Q: The target is a DUF7344 domain-containing protein from Haladaptatus, with this sequence: MGDDSPLNDEISSESSHPTLHDVVETLGLPTHLSISPELHGLLASEPRQAVLAHLHETDRQVTVAELVDHLVTTDVERDEQRARTVLHHVHLPKLSDGGLVAWNRREDAVSASFGERPR

The starting minibinder is: SMYMKVILLMFRRVLRNMVKEYIEGKKDGSMSDKELEKHKKAIKLLGNAIIREAKAEGDKESVKKVKKLIKAVN

Co-folded model of the target and the binder:
Amino acid sequence: MGDDSPLNDEISSESSHPTLHDVVETLGLPTHLSISPELHGLLASEPRQAVLAHLHETDRQVTVAELVDHLVTTDVERDEQRARTVLHHVHLPKLSDGGLVAWNRREDAVSASFGERPR
Amino acid sequence: SMYMKVILLMFRRVLRNMVKEYIEGKKDGSMSDKELEKHKKAIKLLGNAIIREAKAEGDKESVKKVKKLIKAVN
Repeated sequence: MGDDSPLNDEISSESSHPTLHDVVETLGLPTHLSISPELHGLLASEPRQAVLAHLHETDRQVTVAELVDHLVTTDVERDEQRARTVLHHVHLPKLSDGGLVAWNRREDAVSASFGERPR
Repeated sequence: SMYMKVILLMFRRVLRNMVKEYIEGKKDGSMSDKELEKHKKAIKLLGNAIIREAKAEGDKESVKKVKKLIKAVN
């Protein structure tokens, strides 16, 4: 009779496999890629989550105007002027400083940069 | 959740870049067999962890995309 233990099956499917956090640490991925208080802080904002999701789903460079439209049409921000203001002065600076987006201020263009510069 | 969806999207990009580096390093000869094997193991380790999280979130698109990436280095 083979091993029929429910505990082994539960452990194998849940606790015996490394989490994404464990794997990131094991592989020595760059510090800004670690699941850290800094990363959690960057992702704690619904507008920043929406920006990142859009960038990664579209997988291309987008304009700030496109991001404004995205935030308004998904009801993350209530109007275009406010969305544009907070993107320029709060969210894009934070995401750029955190290494999660590349923001070309002259072209007012944004792309995802997470994971682009591994060690 | 939207938080975990963003996390999964971000680490799919990390995985995609790792696969790109593997393929390019193999093609142009810049990586030794030992380096290629180490990269392949890292790709599978991360890819499988992403798949587990994606399944827990019901994110079928991520599961599909990551399986394709893992196949690219097999």

A: Every structure and outcome here is a prediction, and none comes from measurement.

Q: The first design brings p.Lys5Tyr, p.Arg52Tyr and p.Lys55Glu to the binder. Arg52 touches target His17 and hydrogen-bonds to the backbone of target Pro18, while neither lysine has a steady contact. What happens?

A: It ranks better and becomes the running best. Tyr5 rests against target Glu57 and hydrogen-bonds to it. Tyr52 keeps only target His17, and Glu55 stays unengaged. The new hydrogen bond may help, but this design cannot separate the mutations.

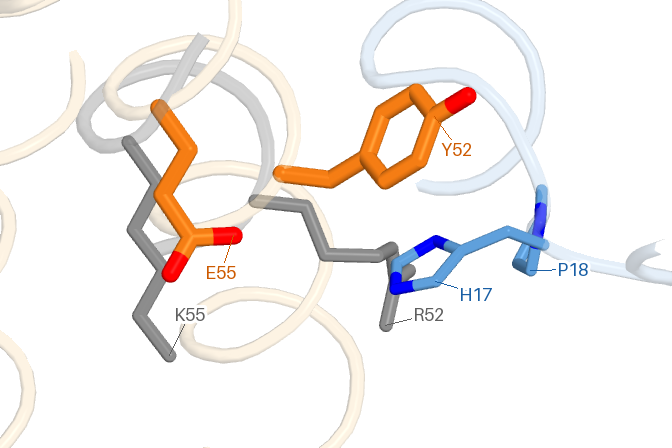
Mutations p.Arg52Tyr and p.Lys55Glu with target His17 and Pro18, showing old side chains in gray, new ones in orange and target residues in blue. These views use one predicted model apiece and draw its polar contacts as dashes; only those that persist from model to model count as bonds in the text.

Q: What about p.Lys64Ala and p.Leu69Tyr, at two helix 3 positions outside the interface?

A: The pair comes out ahead in the prediction and is carried forward. Neither new residue engages the target, so contacts do not explain the gain.

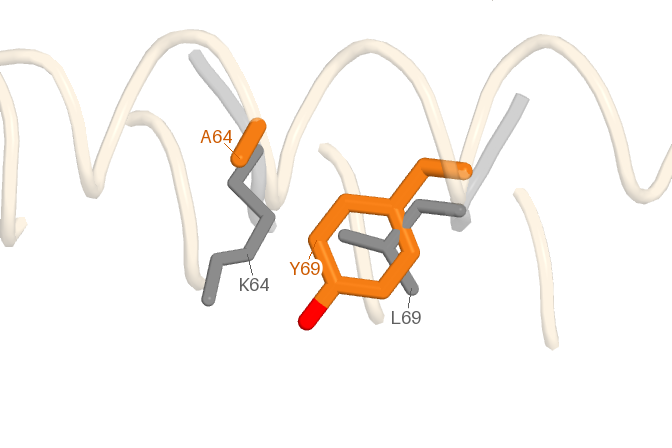
Mutations p.Lys64Ala and p.Leu69Tyr, with no target residue near enough to draw.

Q: Binder Ile7 lies against target Leu43, and Glu21 has no steady partner. How do p.Ile7Val and p.Glu21Gln fare?

A: They rank far worse than the running best. Val7 only grazes target Leu20, Ile35 and Leu43. Binder Met10 loses target Leu100, and binder Phe11 and Val14 lose target Phe114. The shorter valine may underfill this hydrophobic patch.

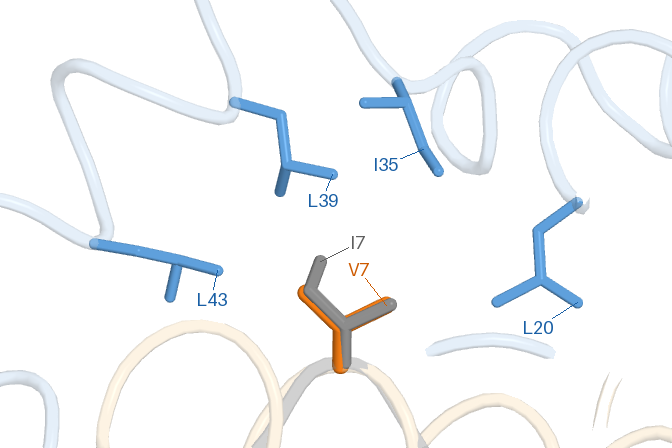
Mutation p.Ile7Val with target Leu20, Ile35, Leu39 and Leu43.

Q: And p.Tyr5Lys, p.Glu21Lys and p.Gly25Ala? Of the old residues, only Tyr5 holds the target, at Glu57.

A: The modelled interface deteriorates sharply. Lys5 forms a salt bridge with target Glu57, but binder Met10 loses target Leu100, and binder Phe11 loses target Ile35 and Phe114. The charge pair apparently cannot offset the lost packing.

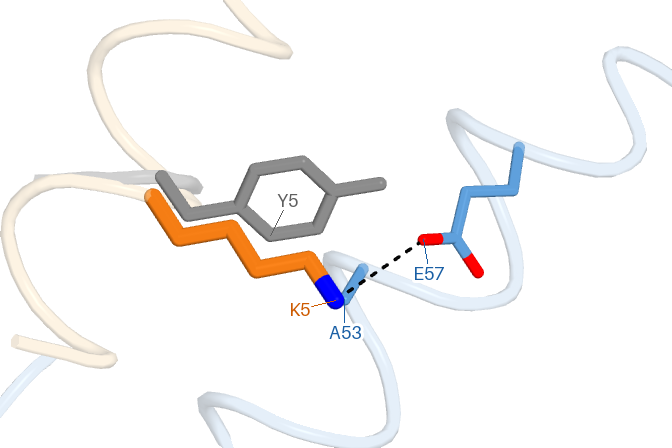
Mutation p.Tyr5Lys with target Ala53 and Glu57.

Q: What follows from p.Met2Leu, p.Met18Phe and p.Glu21Ala? Met2 touches target Gln49, and the others lack stable contacts.

A: This design falls far behind in the prediction. Leu2 keeps that contact and Phe18 reaches target Leu29. However, binder Tyr3 loses its hydrogen bond to target His40, and packing against target Leu100 and Ile35 is lost. The added ring may nudge helix 1, though no mutation is isolated.

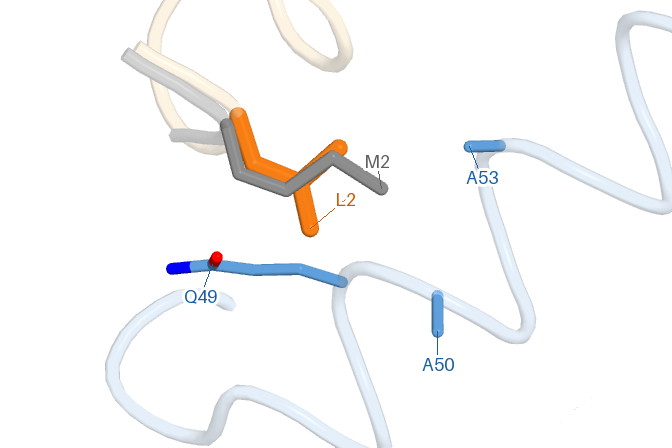
Mutation p.Met2Leu with target Gln49, Ala50 and Ala53.

Q: What does p.Tyr5Lys do alone, replacing the tyrosine bonded to target Glu57?

A: It is expected to reduce affinity greatly. Lys5 hardly reaches target Glu57, and binder Tyr3 loses its bond to target His40. Tyrosine probably suits this spot because its rigid ring offers both packing and a well-placed hydroxyl, which flexible lysine cannot.

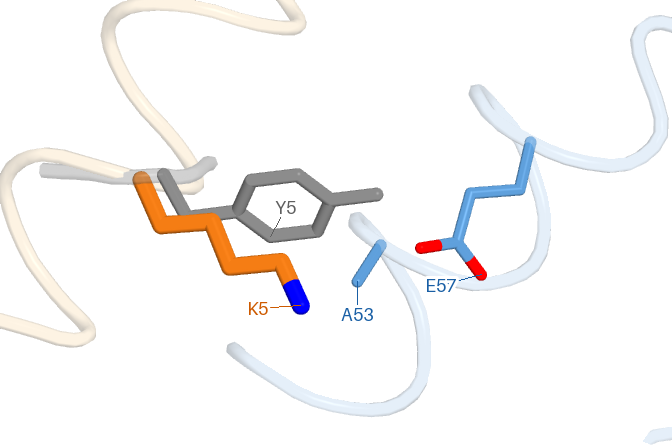
Mutation p.Tyr5Lys beside target Ala53 and Glu57.

Q: Binder Leu9 sits against target Ala53 and His56, and binder Ala42 against target Leu27. What about p.Leu9Val with p.Ala42Ser?

A: The design ranks far worse. Ser42 keeps its contact, but Val9 retains only target His56. Binder Tyr5 loses target Glu57, and binder Met10 loses target His56, despite new hydrogen bonds further along the helix. Leucine's longer reach may help seat its neighbours.

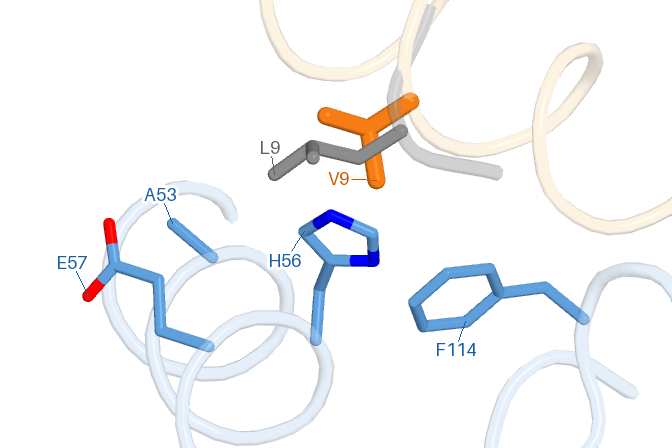
Mutation p.Leu9Val with target Ala53, His56, Glu57 and Phe114.

Q: Suppose p.Tyr5Lys comes with p.Val19Ala, replacing the partner of target Glu57 and a valine outside the interface?

A: That comes out behind the running best in the prediction. Neither new residue holds the target steadily, and losing the tyrosine is the likely cost.

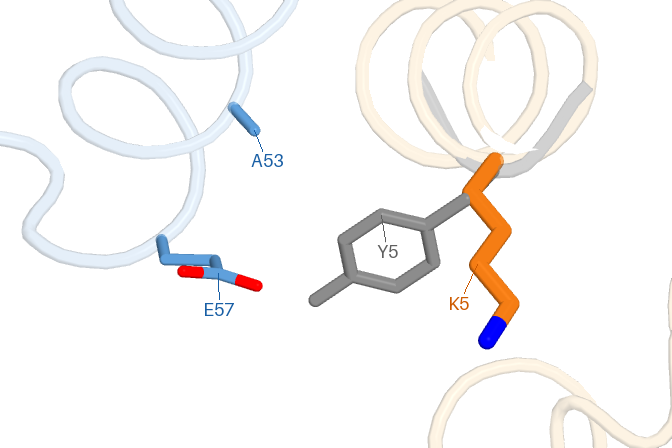
Mutation p.Tyr5Lys near target Ala53 and Glu57.

Q: And p.Val19Ala by itself, at that noncontacting position?

A: The modelled interface improves, making this the running best. Ala19 has no steady contact either, but binder Asn17 gains a hydrogen bond to the backbone of target Gly115. Alanine favors helices more than valine does, so it may help indirectly by settling helix 1.

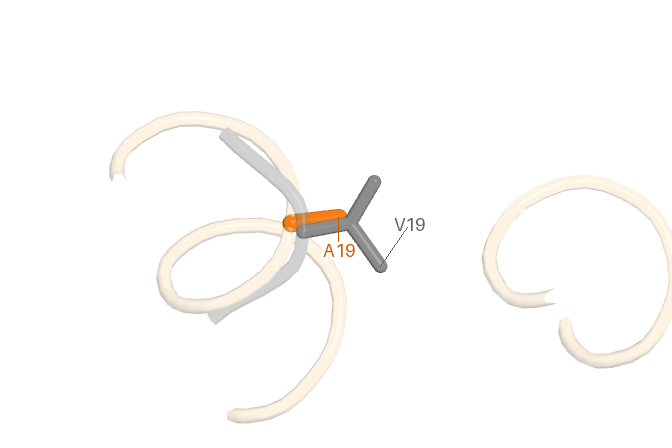
Mutation p.Val19Ala, with no target residue near enough to draw.

Q: How about p.Leu9Tyr and p.Met10Phe? Leu9 touches target Ala53 and His56, while Met10 nestles among target Leu43, His56, Leu100 and Phe114.

A: A large reduction in affinity is expected. The prediction cannot place the binder reliably, so its contacts are unknown. Two aromatic rings may be too bulky for space that suits leucine and pliable methionine.

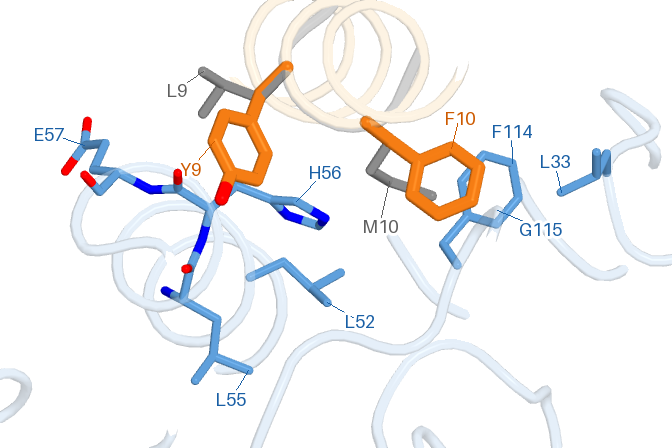
Mutations p.Leu9Tyr and p.Met10Phe, overlaid on the earlier design's pose, with target Leu33, Leu52, Leu55, His56, Glu57, Phe114 and Gly115.

Q: In the running best, Tyr3 touches target His40 and Leu43, and Glu21 now forms a salt bridge with target Arg117. What do p.Tyr3Glu and p.Glu21Asp do?

A: They are expected to enhance affinity, and both are kept. Glu3 hydrogen-bonds to target His40 and still touches Leu43, although binder Met10 loses that leucine. Asp21 preserves the salt bridge. A carboxylate may suit the histidine better, but either mutation could be responsible.

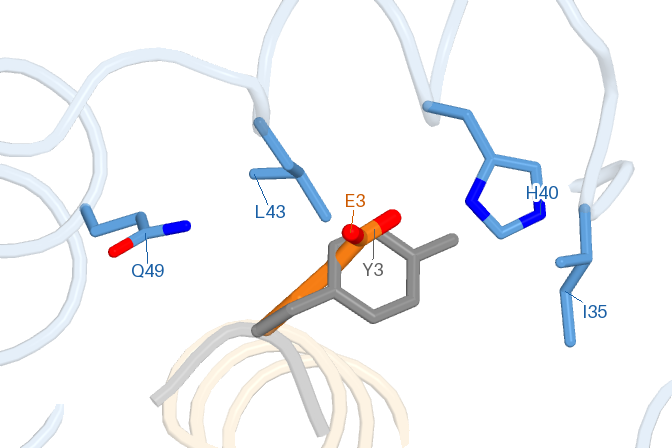
Mutation p.Tyr3Glu with target Ile35, His40, Leu43 and Gln49.

Q: Binder Arg13 touches target His56 and forms salt bridges with Asp59 and Glu116, while binder Leu45 meets target Val23 and Leu27. What of p.Arg13Tyr and p.Leu45Tyr?

A: They rank far worse. Tyr13 lies against target His56, Phe114 and Gly115, but both salt bridges vanish, and binder Phe11 loses target Phe114. Tyr45 adds contacts, including a hydrogen bond to target Thr26. Losing the positive charge beside acidic residues probably outweighs those additions.

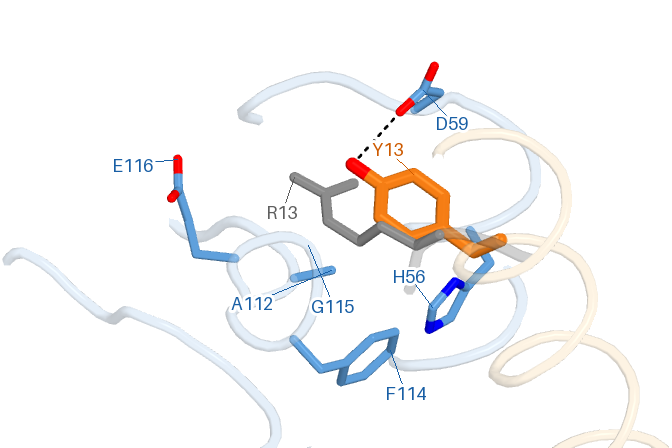
Mutation p.Arg13Tyr with target His56, Asp59, Ala112, Phe114, Gly115 and Glu116.

Q: What happens with p.Glu3Leu and p.Val6Ala? Glu3 engages target His40 and Leu43, and Val6 rests on target Gln49 and Leu52.

A: The design comes out far behind in the prediction, with no dependable binding position. Leucine's side chain cannot hydrogen-bond and alanine fills less space, so either could contribute.

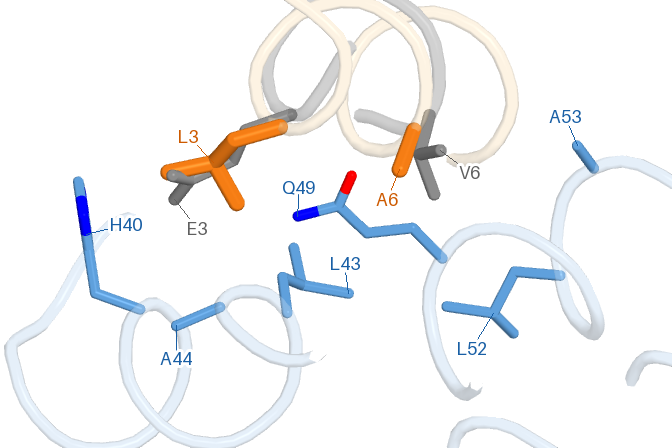
Mutations p.Glu3Leu and p.Val6Ala with target His40, Leu43, Ala44, Gln49, Leu52 and Ala53.

Q: And p.Tyr5Pro, p.Leu9Met and p.Leu46Phe? Tyr5 bonds to target Glu57, Leu9 touches target Ala53 and His56, and Leu46 brushes target Leu20, Val23, Val24 and Leu27.

A: This ranks far worse, and the binder's placement is uncertain. Proline is a plausible cause, since it removes the tyrosine and tends to disrupt helices, but the other mutations may matter too.

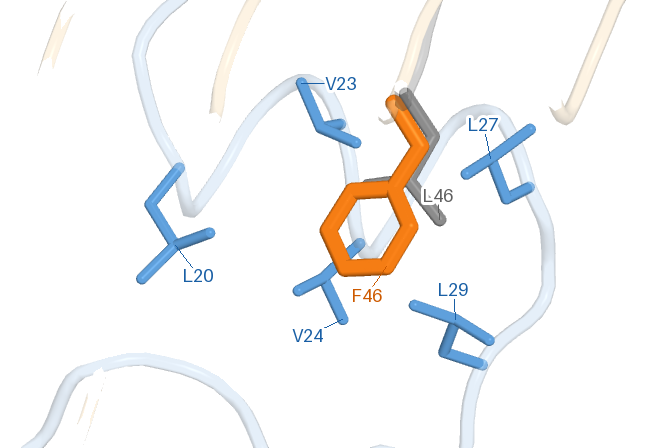
Mutation p.Leu46Phe with target Leu20, Val23, Val24, Leu27 and Leu29.

Q: Binder Leu45 leans on target Val23 and Leu27, and binder Leu46 skims the same patch. How do p.Leu45Val and p.Leu46Arg fare?

A: The modelled interface deteriorates severely. The binder shifts, leaving Val45 against target Leu29 and Arg46 without a steady partner. Binder Phe11 loses target Val24, and binder Ala49 loses target Leu20. A shorter side chain and a charge probably suit this nonpolar surface poorly.

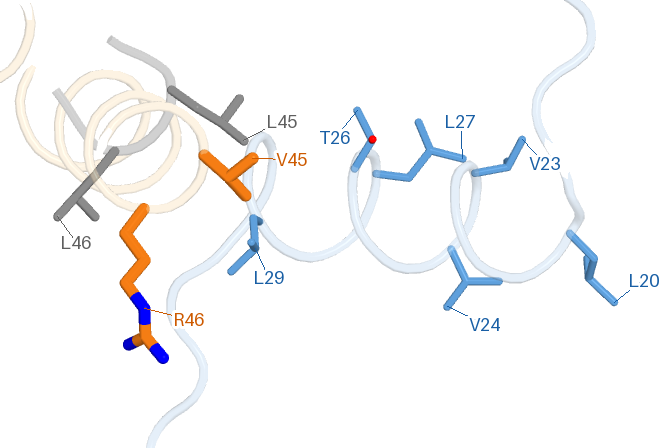
Mutations p.Leu45Val and p.Leu46Arg with target Leu20, Val23, Val24, Thr26, Leu27 and Leu29.

Q: What about p.Phe11Leu, where the ring touches target Leu20, Val24, Ile35 and Phe114?

A: That mutation alone is expected to reduce affinity greatly. Leu11 keeps only target Leu20 and Val24. Binder Arg13 loses its salt bridge to target Glu116, and binder Asn17 its bond to target Gly115. The larger ring seems to span the hydrophobic patch and steady those polar contacts.

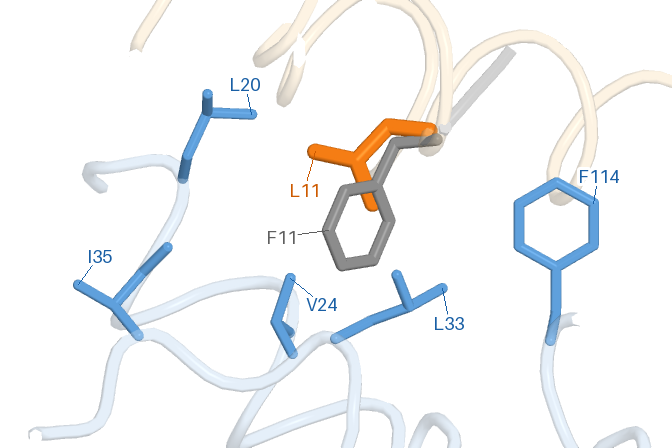
Mutation p.Phe11Leu with target Leu20, Val24, Leu33, Ile35 and Phe114.

Q: Which design is best overall?

A: The one carrying p.Tyr3Glu, p.Lys5Tyr, p.Val19Ala, p.Glu21Asp, p.Arg52Tyr, p.Lys55Glu, p.Lys64Ala and p.Leu69Tyr. It ranks far better than the start, and its interface is predicted with confidence. Its sequence is: SMEMYVILLMFRRVLRNMAKDYIEGKKDGSMSDKELEKHKKAIKLLGNAIIYEAEAEGDKESVAKVKKYIKAVN

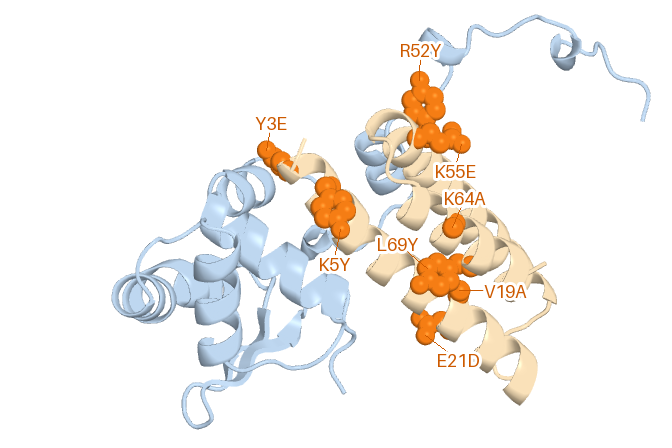
The whole final complex, with the target pale blue, the binder pale orange and side chains that differ from the start as orange spheres.

Q: What does this target want from a binder?

A: The predictions favor a closely fitted hydrophobic face on binder helix 1, made of Val6, Ile7, Leu9, Met10, Phe11 and Val14. The clearest case is Phe11, whose ring reaches from target Leu20 to Phe114. On helix 2, nonpolar Leu45 and Ala49 cover target Leu20, Val23 and Leu27.

Around that core, they favor matched polar partners: Tyr5 for target Glu57, Glu3 for target His40, Arg13 and Arg16 for the target's acidic Asp59 and Glu116 patch, Asn17 for the target Gly115 backbone, and Asp21 for target Arg117. Away from the contacts, alanine is preferred to valine at binder position 19.

They argue most directly against lysine at binder position 5 and leucine at 11. Less certainly, because the mutations come in combination, they disfavor shrinking positions 6, 7, 9 or 45, aromatic rings at both 9 and 10, proline at 5, losing the charge at 13 and adding one at 46.